# Mutating a nanobody against 5-methylcytosine-specific restriction enzyme B

The target was bacterial 5-methylcytosine-specific restriction enzyme B, possibly a single domain of it.

Target sequence: MKLEELSEILKDKYQNAPKNERVVNIHIFGIEYGEIIKKNNYKVSQIIKLAEMKKSYTVELSKGIKLSQFAKLKSSTR

Starting nanobody, numbered sequentially along the chain: DVQLQASGGGSVQAGGSLRLSCVASQNLDDDYQVGWYRQVPGSQRERVALIVDGQPYYAGSVEGRFTISRDNAKNSIYLQMNNLKPEDSAVYYCRAMDDDDYWGQGTQVTVSS

Predicted complex (target, then binder):
């Protein structure tokens, strides 16, 4: 999965989220894609910038990626 | 507050070239991501080109024809537009973004067949 594809997914999740759930959706993205991001050595700041998101959200994506080691998302496809 | 002044638009025949310029009122450090967007009346603004950490990214419709560049010494952002097509006609806006989000006033590009 390419860096630009990841950033587009993040951008869509962020823009389509209710305003009170925007940070939660950044965390969800980080949990979901954290292993892909680490495996490809992508810079978190580049993902945020390409998603056209505030630089300050870099920390929130890093938190979501860290959470991917300890948590997984509830599945709607079970 | 950063103010962005866009210029260089105009009318040109298809196949022609234009160079857009955007001057910032103060120094933009390397942490600012800078870009060009365009808008046709009745549509949302669409991304044309963006520089992130010195790397340019282009919309598929302009890749190979447009070049974004940045000159920090002049506080300027450029868009070189080659092989222009009528579908490139729009108002072009420059943008500079970190935690704050700044837009230029726009410059009209009109490409006639």
């Amino acid at each position: 999965m390419k860096l630009e594809e990841l950033s587009e997914i993040l951008k869509d999740k962020y823009q389509n989220a209710p305003k009170n759930e925007r940070v939660v959706n950044i965390h969800i993205f980080g949990i979901e894609y954290g292993e892909i991001i680490k495996k490809n050595n992508y810079k978190v700041s580049q993902i945020i910038k390409l998603a056209e998101m505030k630089k300050s959200y870099t920390v929130e994506l890093s938190k979501g990626i860290k959470l991917s080691q300890f948590a997984k998302l509830k599945s709607s496809t079970r | 507050d950063v103010q962005l002044q866009a210029s260089g638009g105009g009318s040109v025949q298809a196949g022609g070239s234009l160079r857009l310029s955007c001057v910032a009122s103060q120094n933009l450090d390397d942490d600012y991501q800078v870009g060009w967007y365009r808008q046709v009346p009745g549509s949302q603004r669409e991304r044309v080109a963006l520089i992130v950490d010195g790397q340019p990214y282009y919309a598929g419709s302009v890749e190979g024809r447009f070049t974004i560049s940045r000159d920090n010494a002049k506080n300027s952002i450029y868009l070189q537009m080659n092989n222009l097509k009528p579908e490139d006609s729009a108002v072009y806006y420059c943008r500079a973004m970190d935690d704050d989000d700044y837009w230029g006033q726009g410059t009209q590009v009109t490409v006639s067949s």

All structures and binding effects described here came from computation, not measurement.

## Aspartate 31 to leucine, aspartate 99 to tyrosine

The binder's Asp31, in CDR1, formed a salt bridge with target Lys55. Its Asp99, in CDR3, hydrogen-bonded to target Ser56 and the backbone of Lys55 and Ser56.

When modeled, the pair appeared to impair binding, so the starting design remained the parent. Leu31 found no steady partner, and Tyr99 lay against target Lys55 and Ser56 without hydrogen bonds. New contacts from binder Tyr32 apparently did not repay the lost polar interactions.

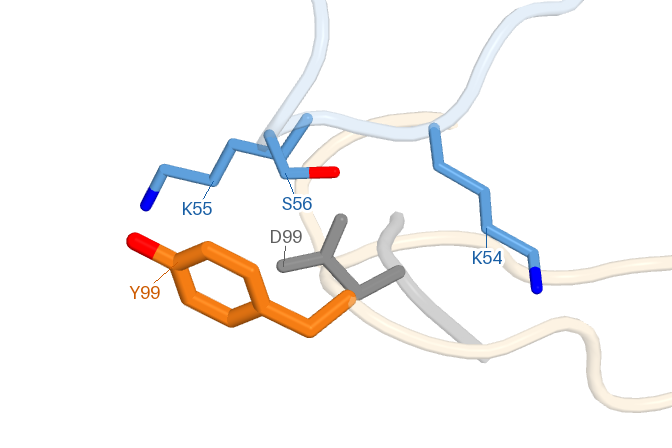
Aspartate 99 to tyrosine beside target Lys54, Lys55 and Ser56, with the old side chain gray, the new one orange and target residues blue. Only one of the repeated predictions is pictured each time, with dashes for its possible hydrogen bonds; the text counts only contacts that most of the models share.

## Methionine 97 to leucine, aspartate 98 to proline

In CDR3, Met97 rested against target Glu52 and Met53, while Asp98 only grazed target Met53, Lys54 and Lys55.

All told, this mutant was predicted to bind more strongly, and it became the parent. Leu97 kept only the Glu52 contact, but Pro98 settled against target Met53 and Lys54. A nonpolar ring may have suited this target loop better than a carboxylate, though either mutation could have been responsible.

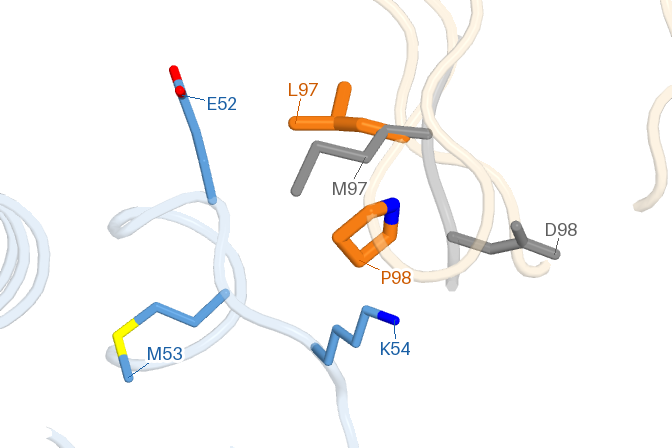
Methionine 97 to leucine and aspartate 98 to proline near target Glu52, Met53 and Lys54, with the old binder laid onto the new pose.

## Glutamine 55 to lysine, proline 98 to tryptophan

The binder's Gln55, in CDR2, had no steady contact. Its Pro98 touched target Met53 and Lys54.

In the model, these mutations seemed to help binding, and both were carried forward. Binder Lys55 still found no partner. Trp98, however, spread across target Ser45, Ile48, Lys49, Lys54, Lys55 and Thr58, and made a backbone-to-backbone hydrogen bond with target Lys55. A broad indole ring can cover both isoleucine and the hydrocarbon stems of lysines, making it the likelier, though not isolated, cause.

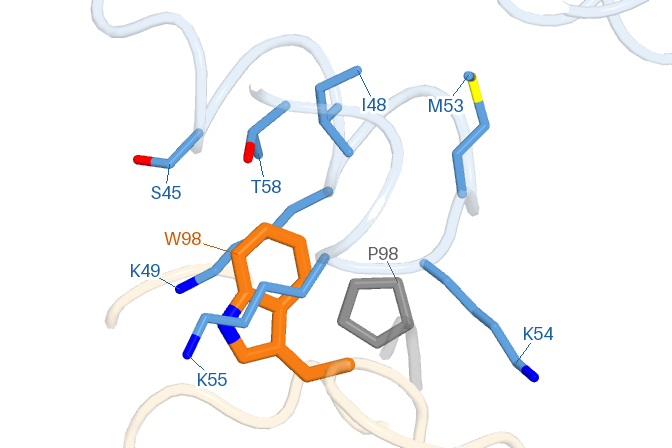
Proline 98 to tryptophan among target Ser45, Ile48, Lys49, Lys54, Lys55 and Thr58, with the old binder laid onto the new pose.

## Glutamine 33 to glutamate, tyrosine 57 to leucine

Gln33, in CDR1, leaned on target Lys49 and hydrogen-bonded to its backbone. Tyr57, in CDR2, lay against target Glu4 and Leu50.

The mutant was predicted to underperform the parent and was dropped. Glu33 still touched Lys49 but lost the hydrogen bond and gained no salt bridge. Leu57 scarcely reached target Leu50, suggesting that it could not fill the aromatic ring's place.

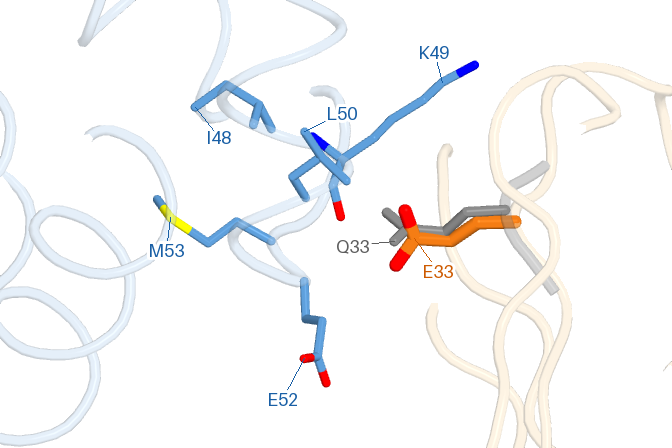
Glutamine 33 to glutamate near target Ile48, Lys49 and Leu50.

## Tyrosine 32 to phenylalanine, glutamine 33 to valine, aspartate 99 to serine

Binder Tyr32 had no steady contact, Gln33 held target Lys49 as before, and Asp99 now formed a salt bridge with target Lys55.

The predicted call was enhanced binding, and this mutant became the parent. Phe32 made no steady contact, Val33 rested on Lys49 without the hydrogen bond, and Ser99 only brushed Lys55. Framework Arg47 gained a salt bridge with target Glu8, which may have helped, but the mutated residues' own contacts did not explain the gain.

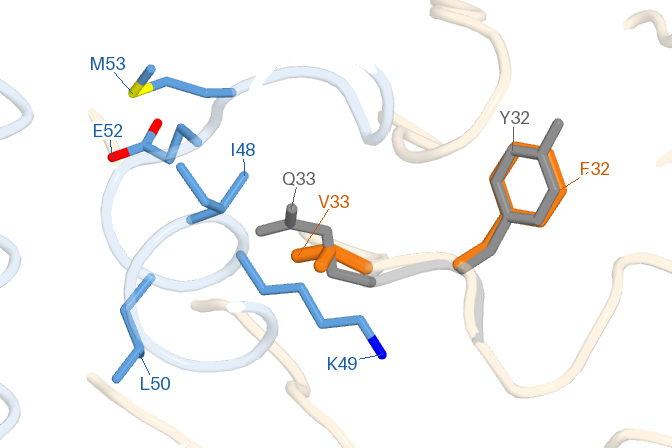
Glutamine 33 to valine and tyrosine 32 to phenylalanine near target Ile48, Lys49 and Leu50.

## Tyrosine 57 to phenylalanine, tryptophan 98 to aspartate

Binder Tyr57 touched target Glu4 and Leu50, and Trp98 covered the patch around target Ile48, Lys49, Lys54 and Lys55.

The computed effect was unfavorable, and the parent stayed. Phe57 preserved tyrosine's contacts, whereas Asp98 kept only the backbone hydrogen bond to target Lys55. The uncovered patch was the probable cost, even though binder Asp31 regained its salt bridge to that lysine.

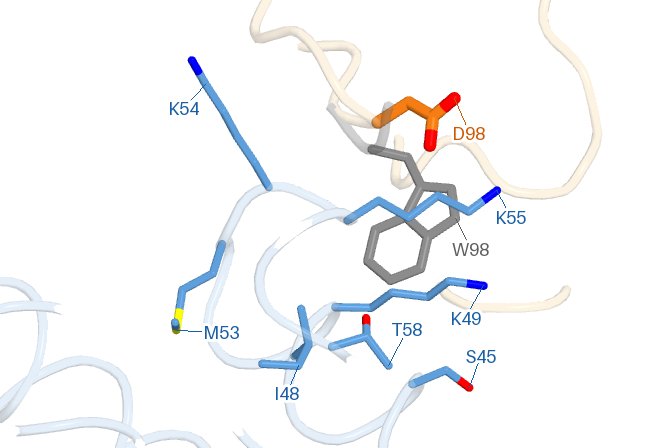
Tryptophan 98 to aspartate among target Ser45, Ile48, Lys49, Lys54 and Lys55.

## Leucine 97 to methionine, tryptophan 98 to aspartate

Binder Leu97 by now touched target Glu52, Met53 and Lys54, next door to Trp98 and its lysine-rich patch.

Modeled together, these reversions appeared to impair binding severely and were discarded. Met97 missed target Lys54, and Asp98 again held only the backbone bond. Loosening adjacent CDR3 positions may have compounded the loss.

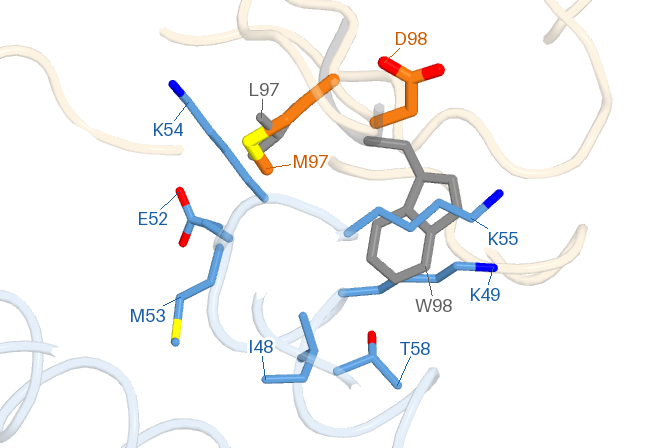
Leucine 97 to methionine and tryptophan 98 to aspartate near target Ile48, Glu52, Met53, Lys54 and Lys55.

## Aspartate 53 to tyrosine, arginine 95 to lysine, leucine 97 to isoleucine

Asp53, in CDR2, hydrogen-bonded to target Gln46 and formed a salt bridge with target Lys49. In CDR3, Arg95 paired with target Glu52, and Leu97 lay along target Glu52, Met53 and Lys54.

Overall, the mutant was predicted to bind far more weakly and was dropped. Tyr53 touched Gln46 and Lys49 and hydrogen-bonded to target Ser45, but lost the salt bridge. Lys95 had no steady partner, Ile97 touched only Glu52, and binder Trp98 lost part of its patch. Positive charge at 95 was seemingly insufficient without arginine's reach and forked tip.

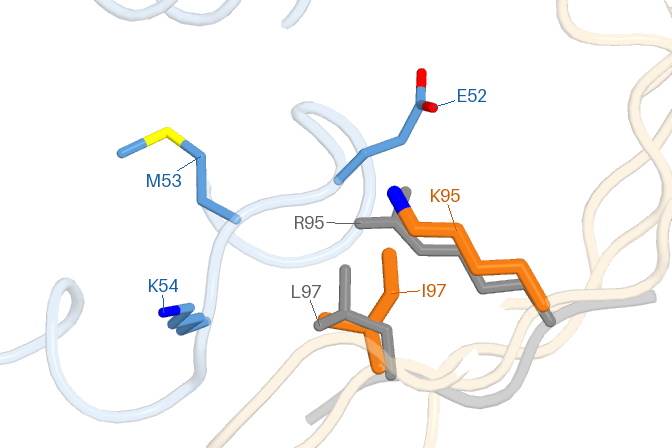
Leucine 97 to isoleucine and arginine 95 to lysine near target Glu52, Met53 and Lys54.

## Aspartate 53 to valine, tyrosine 57 to threonine, arginine 95 to serine

Binder Asp53 and Arg95 formed salt bridges with target Lys49 and Glu52, respectively, and Tyr57 covered target Glu4 and Leu50.

In the model, this set seemed to hurt binding badly and was not kept. The binder could not be placed reliably, so no new contacts could be read. Small neutral residues presumably replaced neither the charges nor the ring.

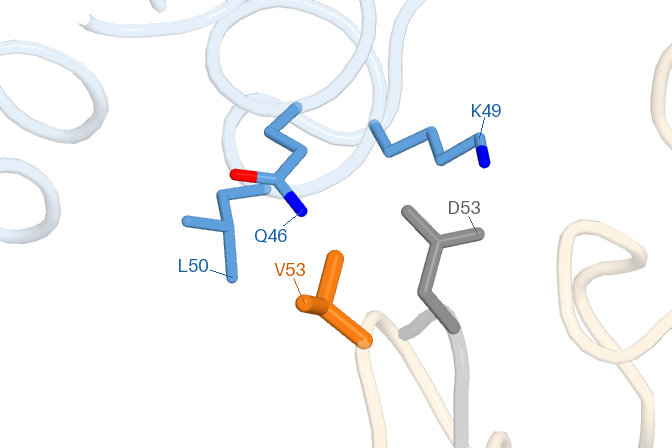
Aspartate 53 to valine near target Gln46, Lys49 and Leu50.

## Tryptophan 98 to aspartate, serine 99 to aspartate

Binder Trp98 covered the patch around target Ile48, while Ser99 only skimmed target Lys55.

The mutant was computed to fall short of the parent, which was retained. Asp99 hydrogen-bonded to the side chain and backbone of target Ser56, but Asp98 kept only its backbone bond. The added polar contacts apparently could not make up for the indole.

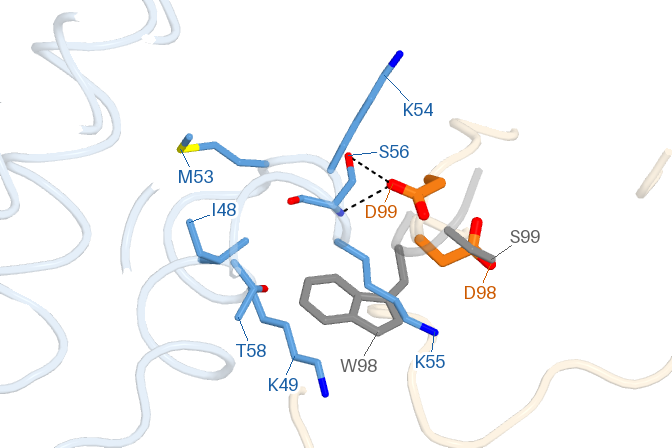
Tryptophan 98 and serine 99, each to aspartate, near target Ile48, Lys54, Lys55 and Ser56.

## Leucine 97 to phenylalanine, tryptophan 98 to aspartate

Binder Leu97 followed the target loop from Glu52 to Lys54, and Trp98 lay against and hydrogen-bonded to target Lys55.

The prediction was sharply reduced binding, and the parent stood. Phe97 touched only target Glu52, and Asp98 lost even the backbone bond. A rigid ring at 97 may have fitted poorly and shifted its neighbor.

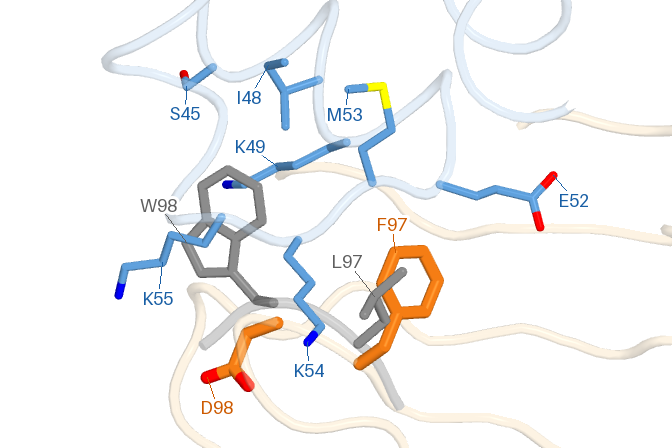
Leucine 97 to phenylalanine and tryptophan 98 to aspartate near target Ile48, Glu52, Met53, Lys54 and Lys55.

## Tyrosine 57 to aspartate, arginine 95 to tyrosine, tryptophan 98 to tyrosine

Binder Tyr57 touched target Glu4 and Leu50, Arg95 paired with target Glu52, and Trp98 covered the Ile48 patch.

The computed effect was strongly unfavorable, and the mutant was discarded. No dependable binding arrangement emerged. Tyr95 could not form a salt bridge, and Asp57 might have repelled target Glu4, but these causes could not be separated.

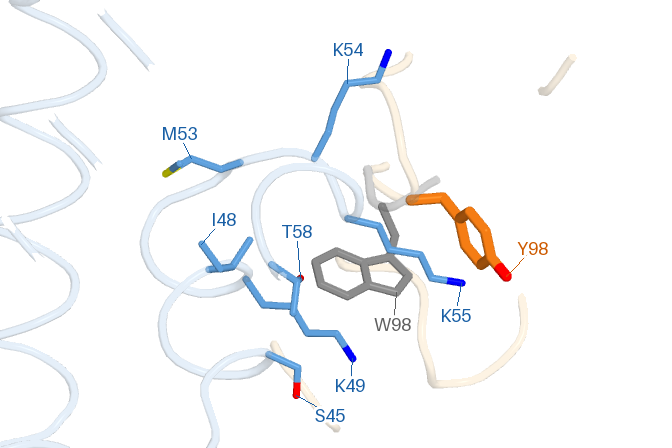
Tryptophan 98 to tyrosine near target Ile48, Lys49, Lys54 and Lys55, with the mutant laid onto the parent's pose.

## Aspartate 53 to tyrosine, tryptophan 98 to glutamine

Binder Asp53 engaged target Gln46 and Lys49, and Trp98 also leaned on that lysine and its surroundings.

As modeled, the pair appeared to weaken binding and was dropped. Tyr53 again traded the salt bridge for surface contact and a hydrogen bond to target Ser45. Gln98, like aspartate, kept only the backbone bond, suggesting that the position needed a broad surface, not merely a neutral side chain.

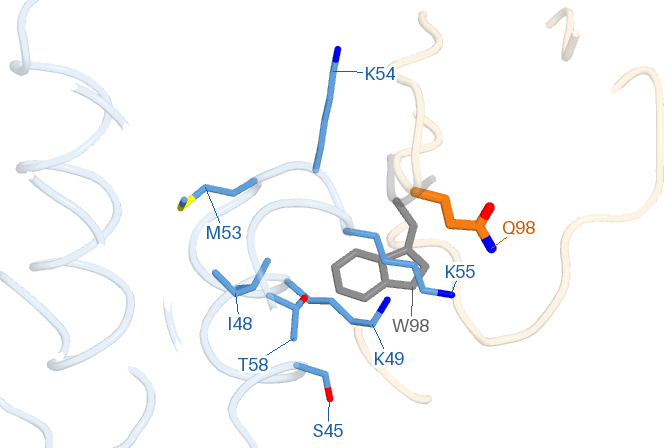
Tryptophan 98 to glutamine among target Ser45, Ile48, Lys49, Lys54 and Lys55.

## Tyrosine 57 to tryptophan, aspartate 100 to glutamine, aspartate 101 to tryptophan

Binder Tyr57 rested on target Glu4 and Leu50. Asp100 and Asp101, in CDR3, only grazed target Lys54.

On balance, the mutant was predicted to bind much more weakly, leaving the parent unchanged. Trp57 merely brushed Glu4, and Gln100 had no steady contact. Trp101 reached target Met53 and Lys54, but binder Leu97 lost both, as though displaced. Binder Asp31 also lost a salt bridge with target Lys49, and removing acids near Lys54 may have weakened long-range attraction.

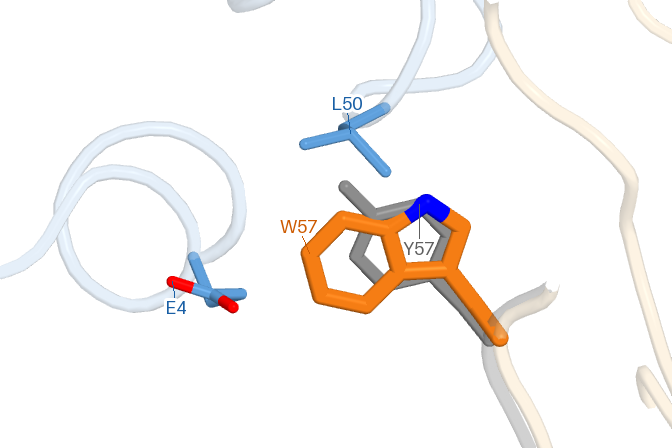
Tyrosine 57 to tryptophan beside target Glu4 and Leu50.

## Valine 33 to threonine, tryptophan 98 to aspartate, serine 99 to aspartate

Binder Val33 and Trp98 both leaned on target Lys49, with Trp98 extending to target Lys55, which Ser99 skimmed.

The model suggested that this set hurt binding, and it was not kept. Thr33 hardly reached Lys49, and Asp98 touched only Lys55. Asp99 recovered its hydrogen bonds to target Ser56, but binder Asp31 swapped Lys49 for Lys55, and binder Arg47 lost target Glu8. The weakened hold around Lys49 probably contributed.

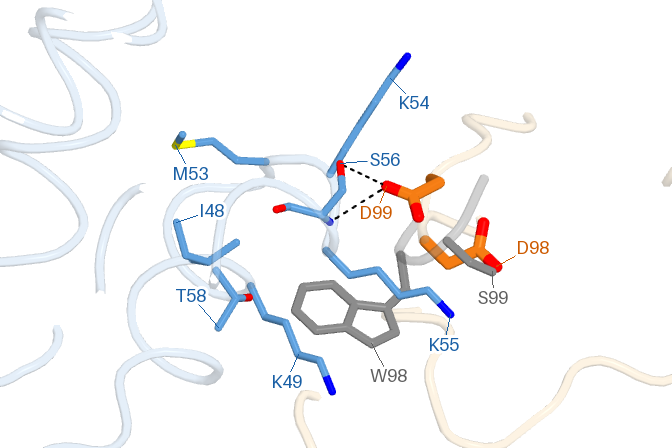
Tryptophan 98 and serine 99, each to aspartate, beside target Lys49, Lys55 and Ser56.

## Tyrosine 57 to tryptophan, arginine 95 to tyrosine, tryptophan 98 to tyrosine

In the parent, Tyr57 met target Glu4 and Leu50, Arg95 met target Glu52, and Trp98 met the Ile48 patch.

The mutant was predicted to trail the parent by a wide margin and was dropped. Its position on the target was uncertain. Keeping rings at 57 and 98 apparently did not suffice without Arg95, although the new rings may themselves have fitted badly.

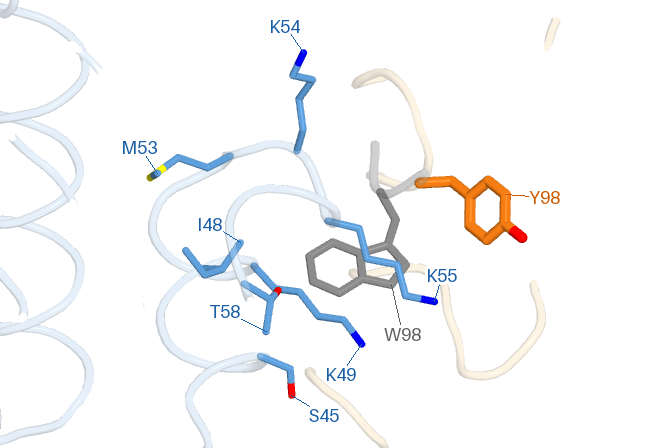
Tryptophan 98 to tyrosine among target Ser45, Ile48, Lys49, Lys54 and Lys55.

## Valine 33 to aspartate, arginine 95 to tyrosine

Binder Val33 rested against target Lys49, and Arg95 formed its salt bridge with target Glu52.

The predicted verdict was greatly reduced binding, so the parent remained. Again the binder could not be placed with confidence. This happened with Tyr57 and Trp98 intact, pointing toward the lost arginine, though Asp33 may have shared the blame.

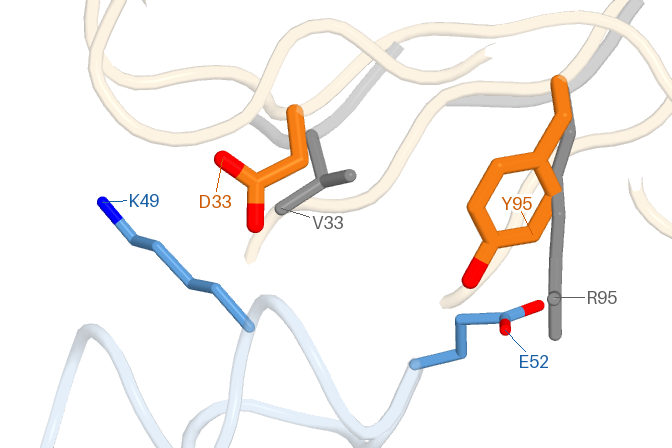
Valine 33 to aspartate and arginine 95 to tyrosine near target Lys49 and Glu52, with the mutant laid onto the parent's pose.

## The resulting design and the target's preferences

The best design carried Phe32, Val33, Lys55, Leu97, Trp98 and Ser99. It was predicted to bind far better than the start, with a confidently modeled interface.

Final sequence: DVQLQASGGGSVQAGGSLRLSCVASQNLDDDFVVGWYRQVPGSQRERVALIVDGKPYYAGSVEGRFTISRDNAKNSIYLQMNNLKPEDSAVYYCRALWSDDYWGQGTQVTVSS

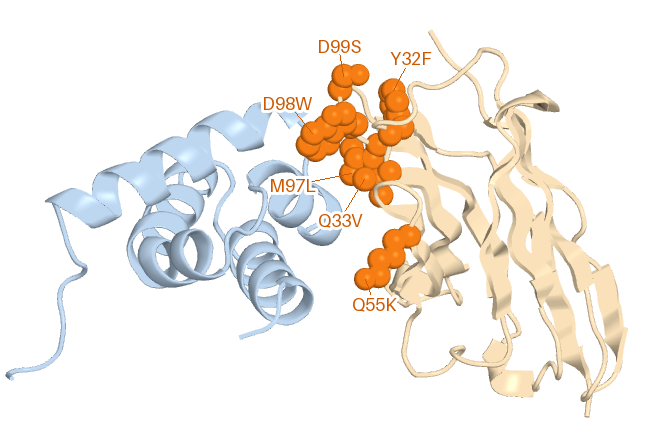
The whole final complex, with the target pale blue, the binder pale orange and side chains differing from the start as orange spheres.

The predictions favored a binder gripping the target's helical Ile48 and Lys49 and the following loop. They favored tryptophan at binder position 98, covering the isoleucine and nearby lysine stems, and leucine at 97, lying along target Glu52 to Lys54. Arginine was preferred at 95, joining framework Tyr37 and Arg47 around target Glu52, with Arg47 also pairing with target Glu8.

Around target Lys49, the models favored binder aspartates at 31 and 53 for charge, and valines at 33 and 52 for nonpolar contact. Binder position 57 suited tyrosine against target Glu4 and Leu50, and phenylalanine kept the same contacts.

The predictions argued against replacing Arg95, even with lysine, against aspartate or glutamine at 98, and against either shrinking the ring at 57 or enlarging it to tryptophan. Because mutations always came in combination, each preference remained an inference from recurring patterns.